# Nanobody substitutions against an Acetobacter HTH hxlR-type domain-containing protein

Target, the HTH hxlR-type domain-containing protein from Acetobacter: MPELPAAYRTAPFDEHCAPRRLLRLFNGKWTTMVLHTLHLLGGSSRPGHLLRSIPDLSKKMMTQTLRELERAGLIARTVQQIMPPVVEYSLTEMGQKFIEPIEMLYHWGIEHADLLDRVTAAQHAAKAAMKDQPESITEEC

Starting nanobody, numbered sequentially along the chain: QLQLVESGGGLVQAGGSMRLSCAASRNIVLPSMGWHRQAPGKQRELVAKIIFGFTSYADSVKGRFTISRDNTKNTVYLQMNSLKVEDTAVYYCAAVHFFTGETYWGQGTQVTVSS

Backbone model:
Amino acid sequence: MPELPAAYRTAPFDEHCAPRRLLRLFNGKWTTMVLHTLHLLGGSSRPGHLLRSIPDLSKKMMTQTLRELERAGLIARTVQQIMPPVVEYSLTEMGQKFIEPIEMLYHWGIEHADLLDRVTAAQHAAKAAMKDQPESITEEC
Amino acid sequence: QLQLVESGGGLVQAGGSMRLSCAASRNIVLPSMGWHRQAPGKQRELVAKIIFGFTSYADSVKGRFTISRDNTKNTVYLQMNSLKVEDTAVYYCAAVHFFTGETYWGQGTQVTVSS
Repeated sequence: MPELPAAYRTAPFDEHCAPRRLLRLFNGKWTTMVLHTLHLLGGSSRPGHLLRSIPDLSKKMMTQTLRELERAGLIARTVQQIMPPVVEYSLTEMGQKFIEPIEMLYHWGIEHADLLDRVTAAQHAAKAAMKDQPESITEEC
Repeated sequence: QLQLVESGGGLVQAGGSMRLSCAASRNIVLPSMGWHRQAPGKQRELVAKIIFGFTSYADSVKGRFTISRDNTKNTVYLQMNSLKVEDTAVYYCAAVHFFTGETYWGQGTQVTVSS
């Protein structure tokens, strides 16, 4: 029987450990896409070009995501020109460190698209089955 | 509109080498690009692909072909060494749009390997 590493035996795994913090950072709907798209555009971009590069991204969601990433220190905002105003966002040195794990996850997802399609289909089937439940509860409230 | 333009094909003797190039018509990064080929009377098959920095190859070309891309990431290359007659085909460049999954195809370039 394999044994767990000694670290697992001496302290409880908790929700604030580094792996869980990484997953929470990546759980934002647009966080990884905005960060990675900046990388794909050469490390920096104007907001308008970034918005046009990501399908279904709204200006509101882009602005919110950029603020969150800037607050986390993963991107920096610079004013390139004042008249007319030209603002660019760029990856920081810290933000660059996250590109590798993002691309590893994205590559895995591309390679396993059929598996992910099966997962999505199963989730949709389960949701549909729940909606076909008996009506008896609604009559007795 | 995005267009892919192949170049570098032609006639080569068996055992020889050839390099194919594919350039996108726009200066954008295409993280997923690759080469397919179609021999007469056969189905089109994947030859090599590059996704971000990860490469993969069909078994029939491993060790002989190398896919790479330039620093701008809008031009992809296929270096073909130790060519065999069975490598004779029309070679197509392909790119997959990262967000939509849409595939873009070039018009193809003929590679003919004579014995």

None of these binders has been made or tested, so all structures and binding effects are computed predictions.

## The CDR3 loop

If only improved binding earns a place, does F98→I + F99→Y qualify?

Prediction: It qualifies; modelled binding goes up. Both positions lie in the binder's CDR3. F98 rests against target Y106 and I110, while the smaller I98 keeps only I110. Y99 retains the phenylalanine's contacts with target M33 and P55, gives up I54, and adds a hydrogen bond to T37. Binder T100 also settles against target P55. The new hydroxyl plausibly helps, though the effects of the two substitutions cannot be separated. Both enter the baseline.

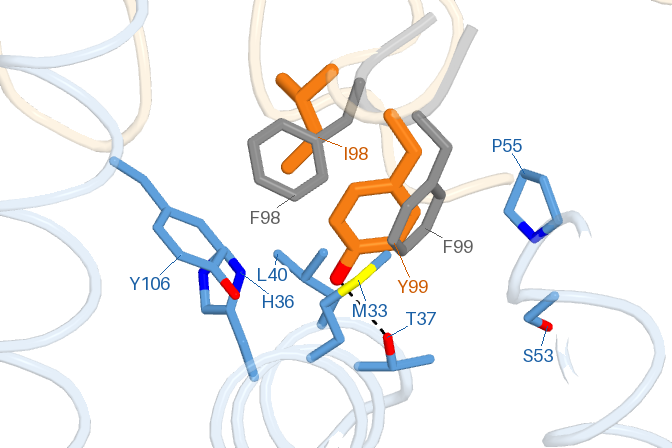
F98→I + F99→Y, with old side chains in gray, new ones in orange, and target residues, including M33, T37, P55 and Y106, in blue. Only one of the repeated predictions is pictured each time, with dashes for its possible hydrogen bonds; only those that persist from model to model count as bonds in the text.

## Side chains of CDR2 and CDR3

Does F52→H + F54→N loosen the binder's hold on the target?

Prediction: Yes, the computed hold is greatly reduced. In the baseline's CDR2, F52 lies against target H36, E103, Y106 and H107, and F54 against target M104 and H107. The new design cannot be placed reliably, so its contacts are unknown. Smaller, more polar side chains probably cover this helical surface poorly, but this design does not show which substitution matters more. Neither is kept.

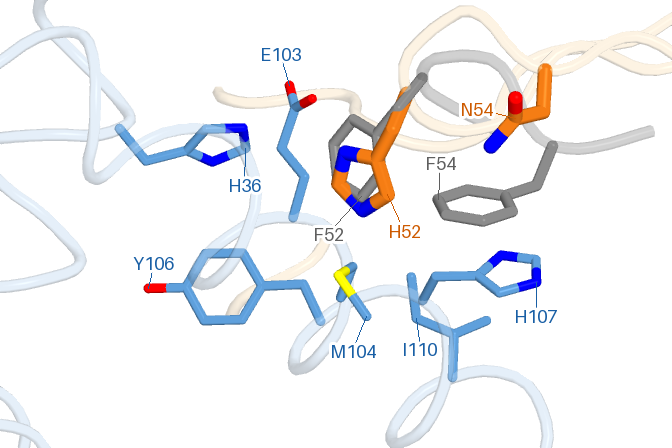
F52→H + F54→N beside target H36, E103, M104, Y106, H107 and I110.

If we introduce F54→I + Y99→L, does binding go down?

Prediction: Yes, it is expected to drop sharply. The design removes the CDR2 ring that meets target M104 and H107, along with the CDR3 tyrosine that touches target M33 and P55 and hydrogen-bonds to T37. No dependable model of the complex emerges. Both replacements are hydrophobic, which suggests that greasiness alone is not enough at one or both sites. The baseline stands.

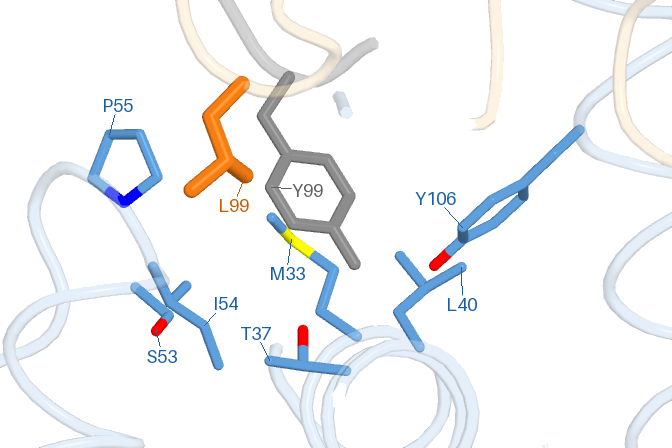
Y99→L near target M33, T37 and P55, with the variant laid onto the earlier design's pose.

Does F52→I count as an improvement?

Prediction: It doesn't; computed binding falls steeply. With only this CDR2 residue changed, the binder's position on the target becomes uncertain. Isoleucine is nonpolar but short and branched, and probably cannot replace the broad face that phenylalanine offers to target E103 and the rings of H36, Y106 and H107. The baseline keeps F52.

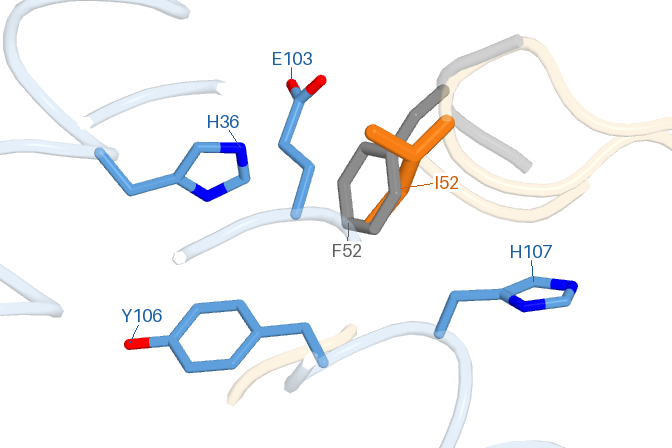
F52→I among target H36, E103, Y106 and H107.

Is the hold on the target reduced by F54→D + T100→S?

Prediction: Yes, the expected hold is far weaker. Aspartate puts a negative charge where a CDR2 ring covers target M104 and H107, close to the target's acidic E103. Serine removes a methyl group from the CDR3 residue that touches target P55. Lost packing and charge repulsion are both plausible, but there is no reliable bound structure to check them against, and neither substitution is isolated. Both are dropped.

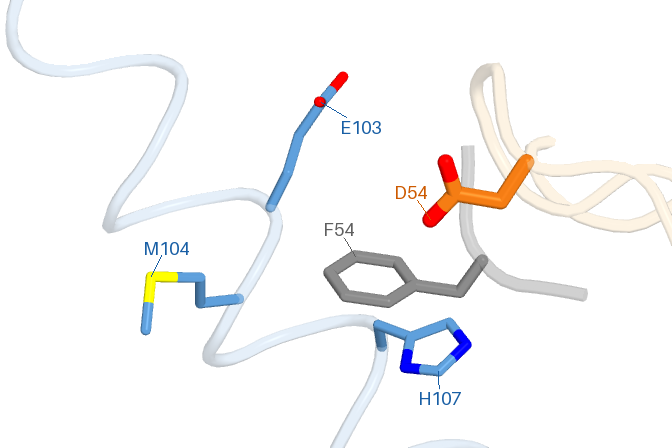
F54→D next to target E103, M104 and H107.

With H97→V in place, does binding go down?

Prediction: Yes, modelled binding drops a long way. H97, in the binder's CDR3, only grazes target P55, yet the valine design has no well-defined bound arrangement. So faint a contact does not explain so large a loss. The histidine may help shape the loop, and it stays in the baseline.

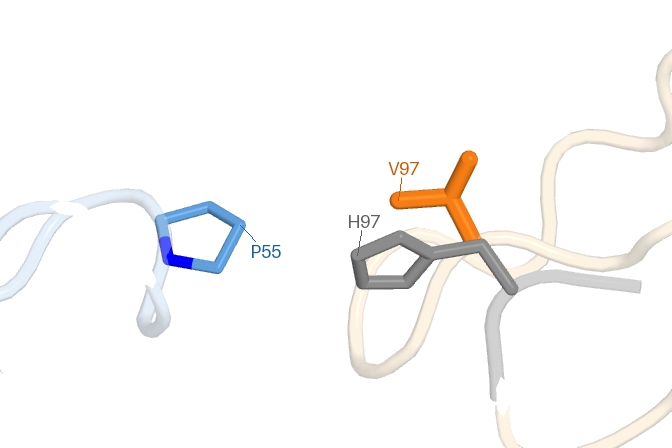
H97→V with target P55.

On a budget reserved for better binders, does F54→N make the cut?

Prediction: It doesn't; predicted binding is much weaker. A small polar amide replaces the CDR2 ring lying on target M104 and H107, and the complex can no longer be modelled with confidence. This substitution is therefore damaging even without its earlier partner, F52→H. The target's methionine and histidine likely favor a large nonpolar neighbor. F54 remains.

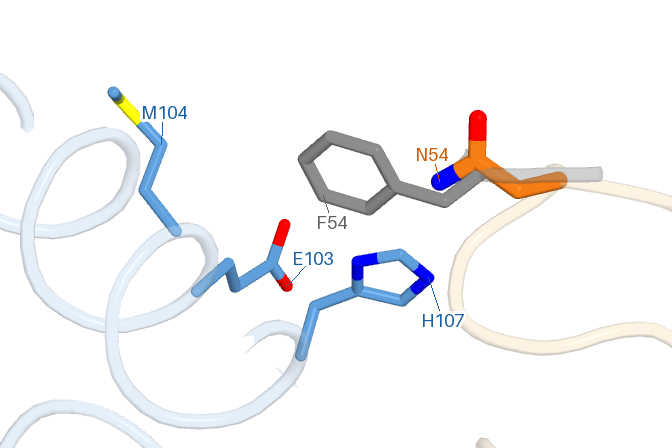
F54→N beside target E103, M104 and H107.

## CDR1 and position 52 of CDR2

Does S32→Y weaken the binder's grip?

Prediction: No, the modelled grip becomes firmer. S32, in CDR1, has no consistent contact with the target, whereas Y32 reaches target I110. The gain probably comes from laying a ring against that hydrophobic side chain, which serine seems too short to reach. Y32 joins the baseline.

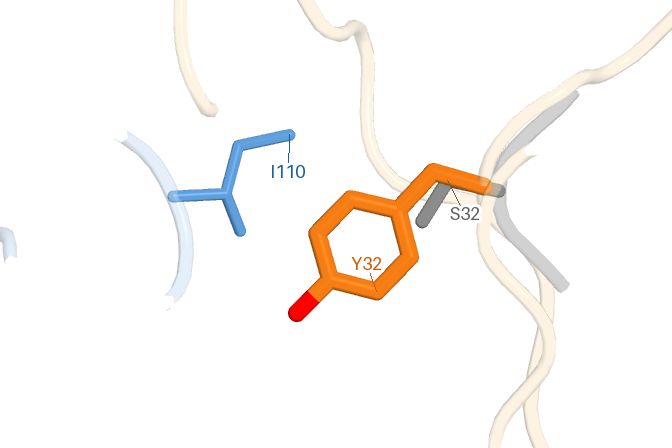
S32→Y with target I110.

If we make P31→Y + F52→E, does binding fall?

Prediction: Yes, it is computed to fall heavily. In CDR1, P31 touches target L40, while Y31 finds no lasting partner. In CDR2, E52 hydrogen-bonds to target H36 and lies against H36 and E103, but it loses Y106 and H107 and brings its negative charge close to that of E103. Elsewhere, binder L30 picks up target L40 and S53, and binder Y99 gains a hydrogen bond to target H36. Repulsion and the missing ring could outweigh these additions, although this design alone cannot assign the blame. The baseline is unchanged.

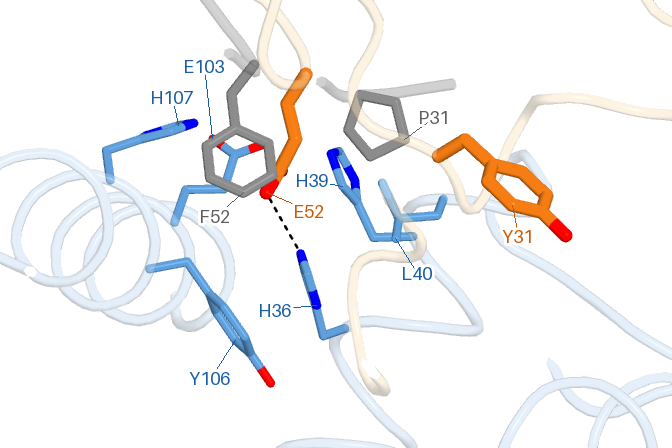
P31→Y + F52→E with target H36, L40, E103, Y106 and H107.

Does L30→F qualify as a gain in binding?

Prediction: It doesn't; predicted binding is about flat. Neither the baseline's leucine nor the new phenylalanine engages the target steadily from this CDR1 position. Nearby, binder I28 gains a contact with target L41 as binder V29 loses one with target L40, a trade that may roughly cancel. The baseline retains L30.

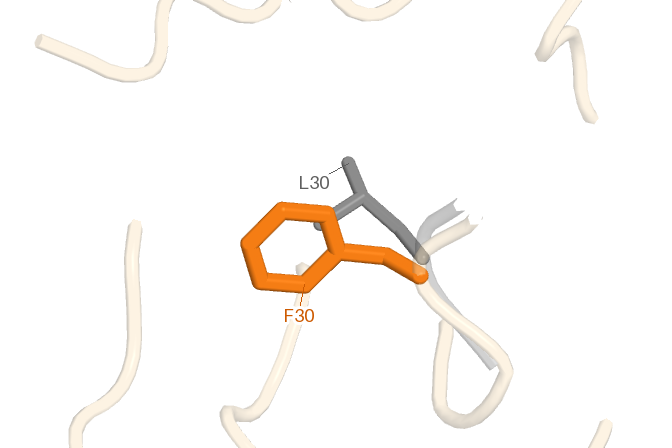
L30→F, with no target residue close enough to draw.

Does F52→H, taken alone, reduce how well the binder holds on?

Prediction: Yes, the computed hold is severely reduced. Histidine preserves a flat ring at the CDR2 site facing target H36, E103, Y106 and H107, yet the design has no trustworthy placement. Aromatic character alone appears insufficient, perhaps because this ring is smaller and more polar than phenylalanine's. The substitution is set aside.

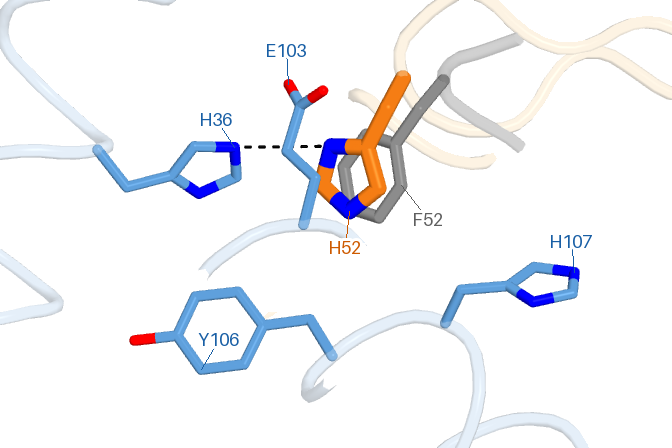
F52→H among target H36, E103, Y106 and H107.

And if we introduce F52→R, does binding go down?

Prediction: Yes, expected binding drops steeply. Arginine could in principle pair with target E103, but no convincing complex is obtained. A long, flexible, charged side chain is probably a poor substitute for the CDR2 ring that fits against target H36, Y106 and H107. F52 stays.

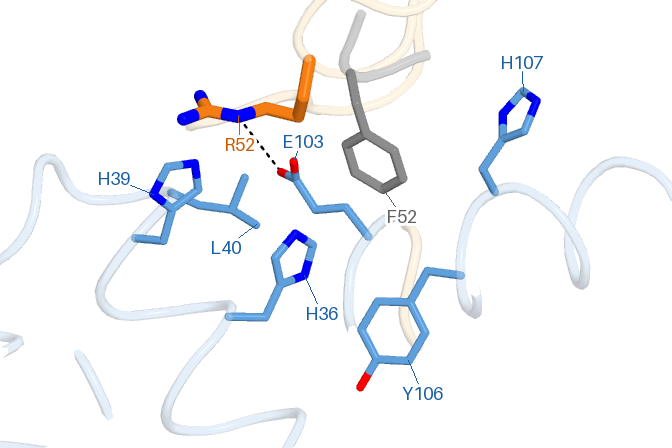
F52→R near target H36, H39, L40, E103, Y106 and H107.

If we keep only improvements, does P31→Y qualify by itself?

Prediction: It qualifies; computed binding goes up. The proline's contact with target L40 disappears, and Y31 makes no stable contact of its own. However, its CDR1 neighbor L30 now rests on target L40 and S53, and binder F54 adds a contact with target E103. The benefit seems indirect, perhaps because replacing the rigid proline lets the loop settle differently. This also points to F52→E as the cause of the loss when the two were paired. Y31 is carried into the baseline.

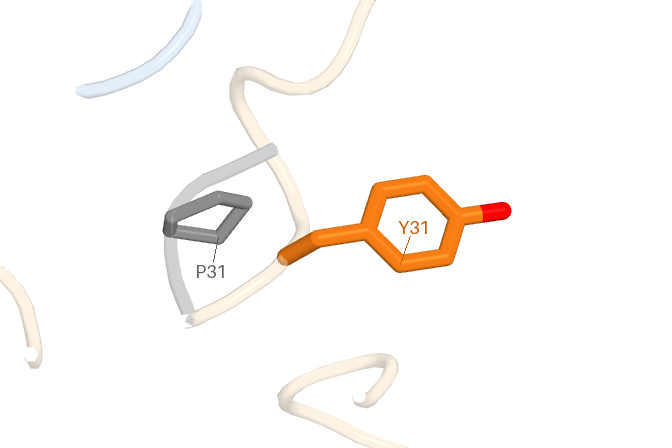
P31→Y, with the old binder laid onto the new pose and no target residue near enough to draw.

## Across the CDR loops

Does V29→A + Y32→E loosen the hold?

Prediction: Yes, the modelled hold is far weaker. Within CDR1, V29 only brushes target L40 and L41, and A29 sits against L40. E32 loses the tyrosine's contact with target I110. In CDR2, F52 gains target L40, while I51 comes away from target H107 and I110. A carboxylate likely suits the nonpolar I110 poorly and may unsettle the packing around it, though a contribution from the alanine cannot be excluded. Neither substitution is adopted.

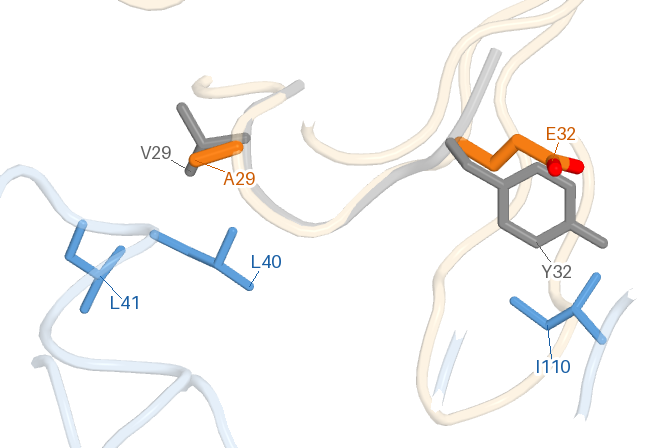
V29→A + Y32→E with target L40, L41 and I110.

If we introduce F52→I + Y99→M, does binding drop?

Prediction: Yes, it is predicted to drop greatly. In this baseline, F52 of CDR2 meets target H36, E103 and Y106. Y99 of CDR3 lies against target M33 and P55 and hydrogen-bonds to T37 and the M33 backbone. Methionine has no hydroxyl to reproduce those bonds, and the design's bound geometry is unresolved. Because F52→I alone is very damaging in an earlier baseline, the cost of Y99→M remains unknown. The baseline stands.

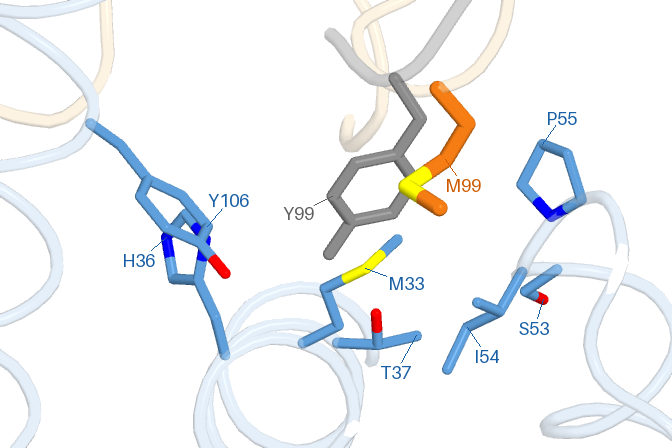
Y99→M near target M33, T37 and P55, with the variant laid onto the earlier design's pose.

## The whole interface

The best design carries P31→Y + S32→Y + F98→I + F99→Y. It is predicted to bind far better than the starting nanobody, and its interface is modelled with confidence.

Its sequence: QLQLVESGGGLVQAGGSMRLSCAASRNIVLYYMGWHRQAPGKQRELVAKIIFGFTSYADSVKGRFTISRDNTKNTVYLQMNSLKVEDTAVYYCAAVHIYTGETYWGQGTQVTVSS

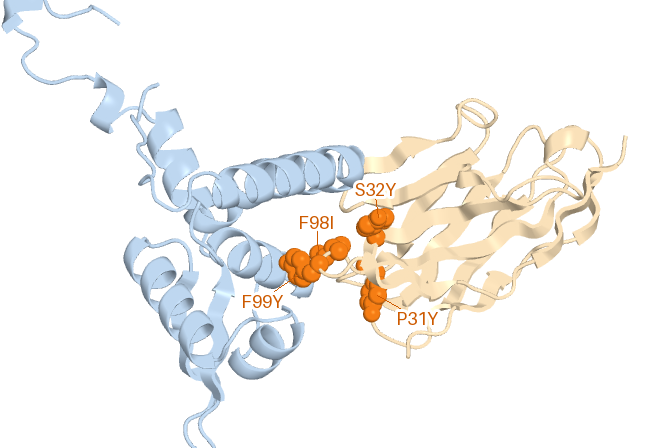
The final complex, with the target in pale blue, the binder in pale orange, and side chains that differ from the start as orange spheres.

Against this target, the predictions favor phenylalanine at binder positions 52 and 54, covering the helical surface formed by target H36, E103, M104, Y106 and H107. Beside them, binder I51 supplies nonpolar contact with target H107 and I110, and Y32 adds a ring against I110. Binder K49 forms a salt bridge with target E111, although neither position 49 nor 51 is varied here.

In CDR3, the favored design pairs I98 with Y99, whose ring meets target M33 and P55 while its hydroxyl can bond to T37. Binder H97 and T100 also rest on P55, and the histidine appears worth preserving. In CDR1, tyrosine is preferred to proline at 31, apparently because it lets L30 reach target L40 and S53.

The predictions argue against isoleucine, histidine, arginine or glutamate at binder position 52, asparagine at 54, and valine at 97. Acidic residues at 32 or 54, isoleucine at 54 and nonaromatic residues at 99 also look risky, though that evidence comes only from paired substitutions.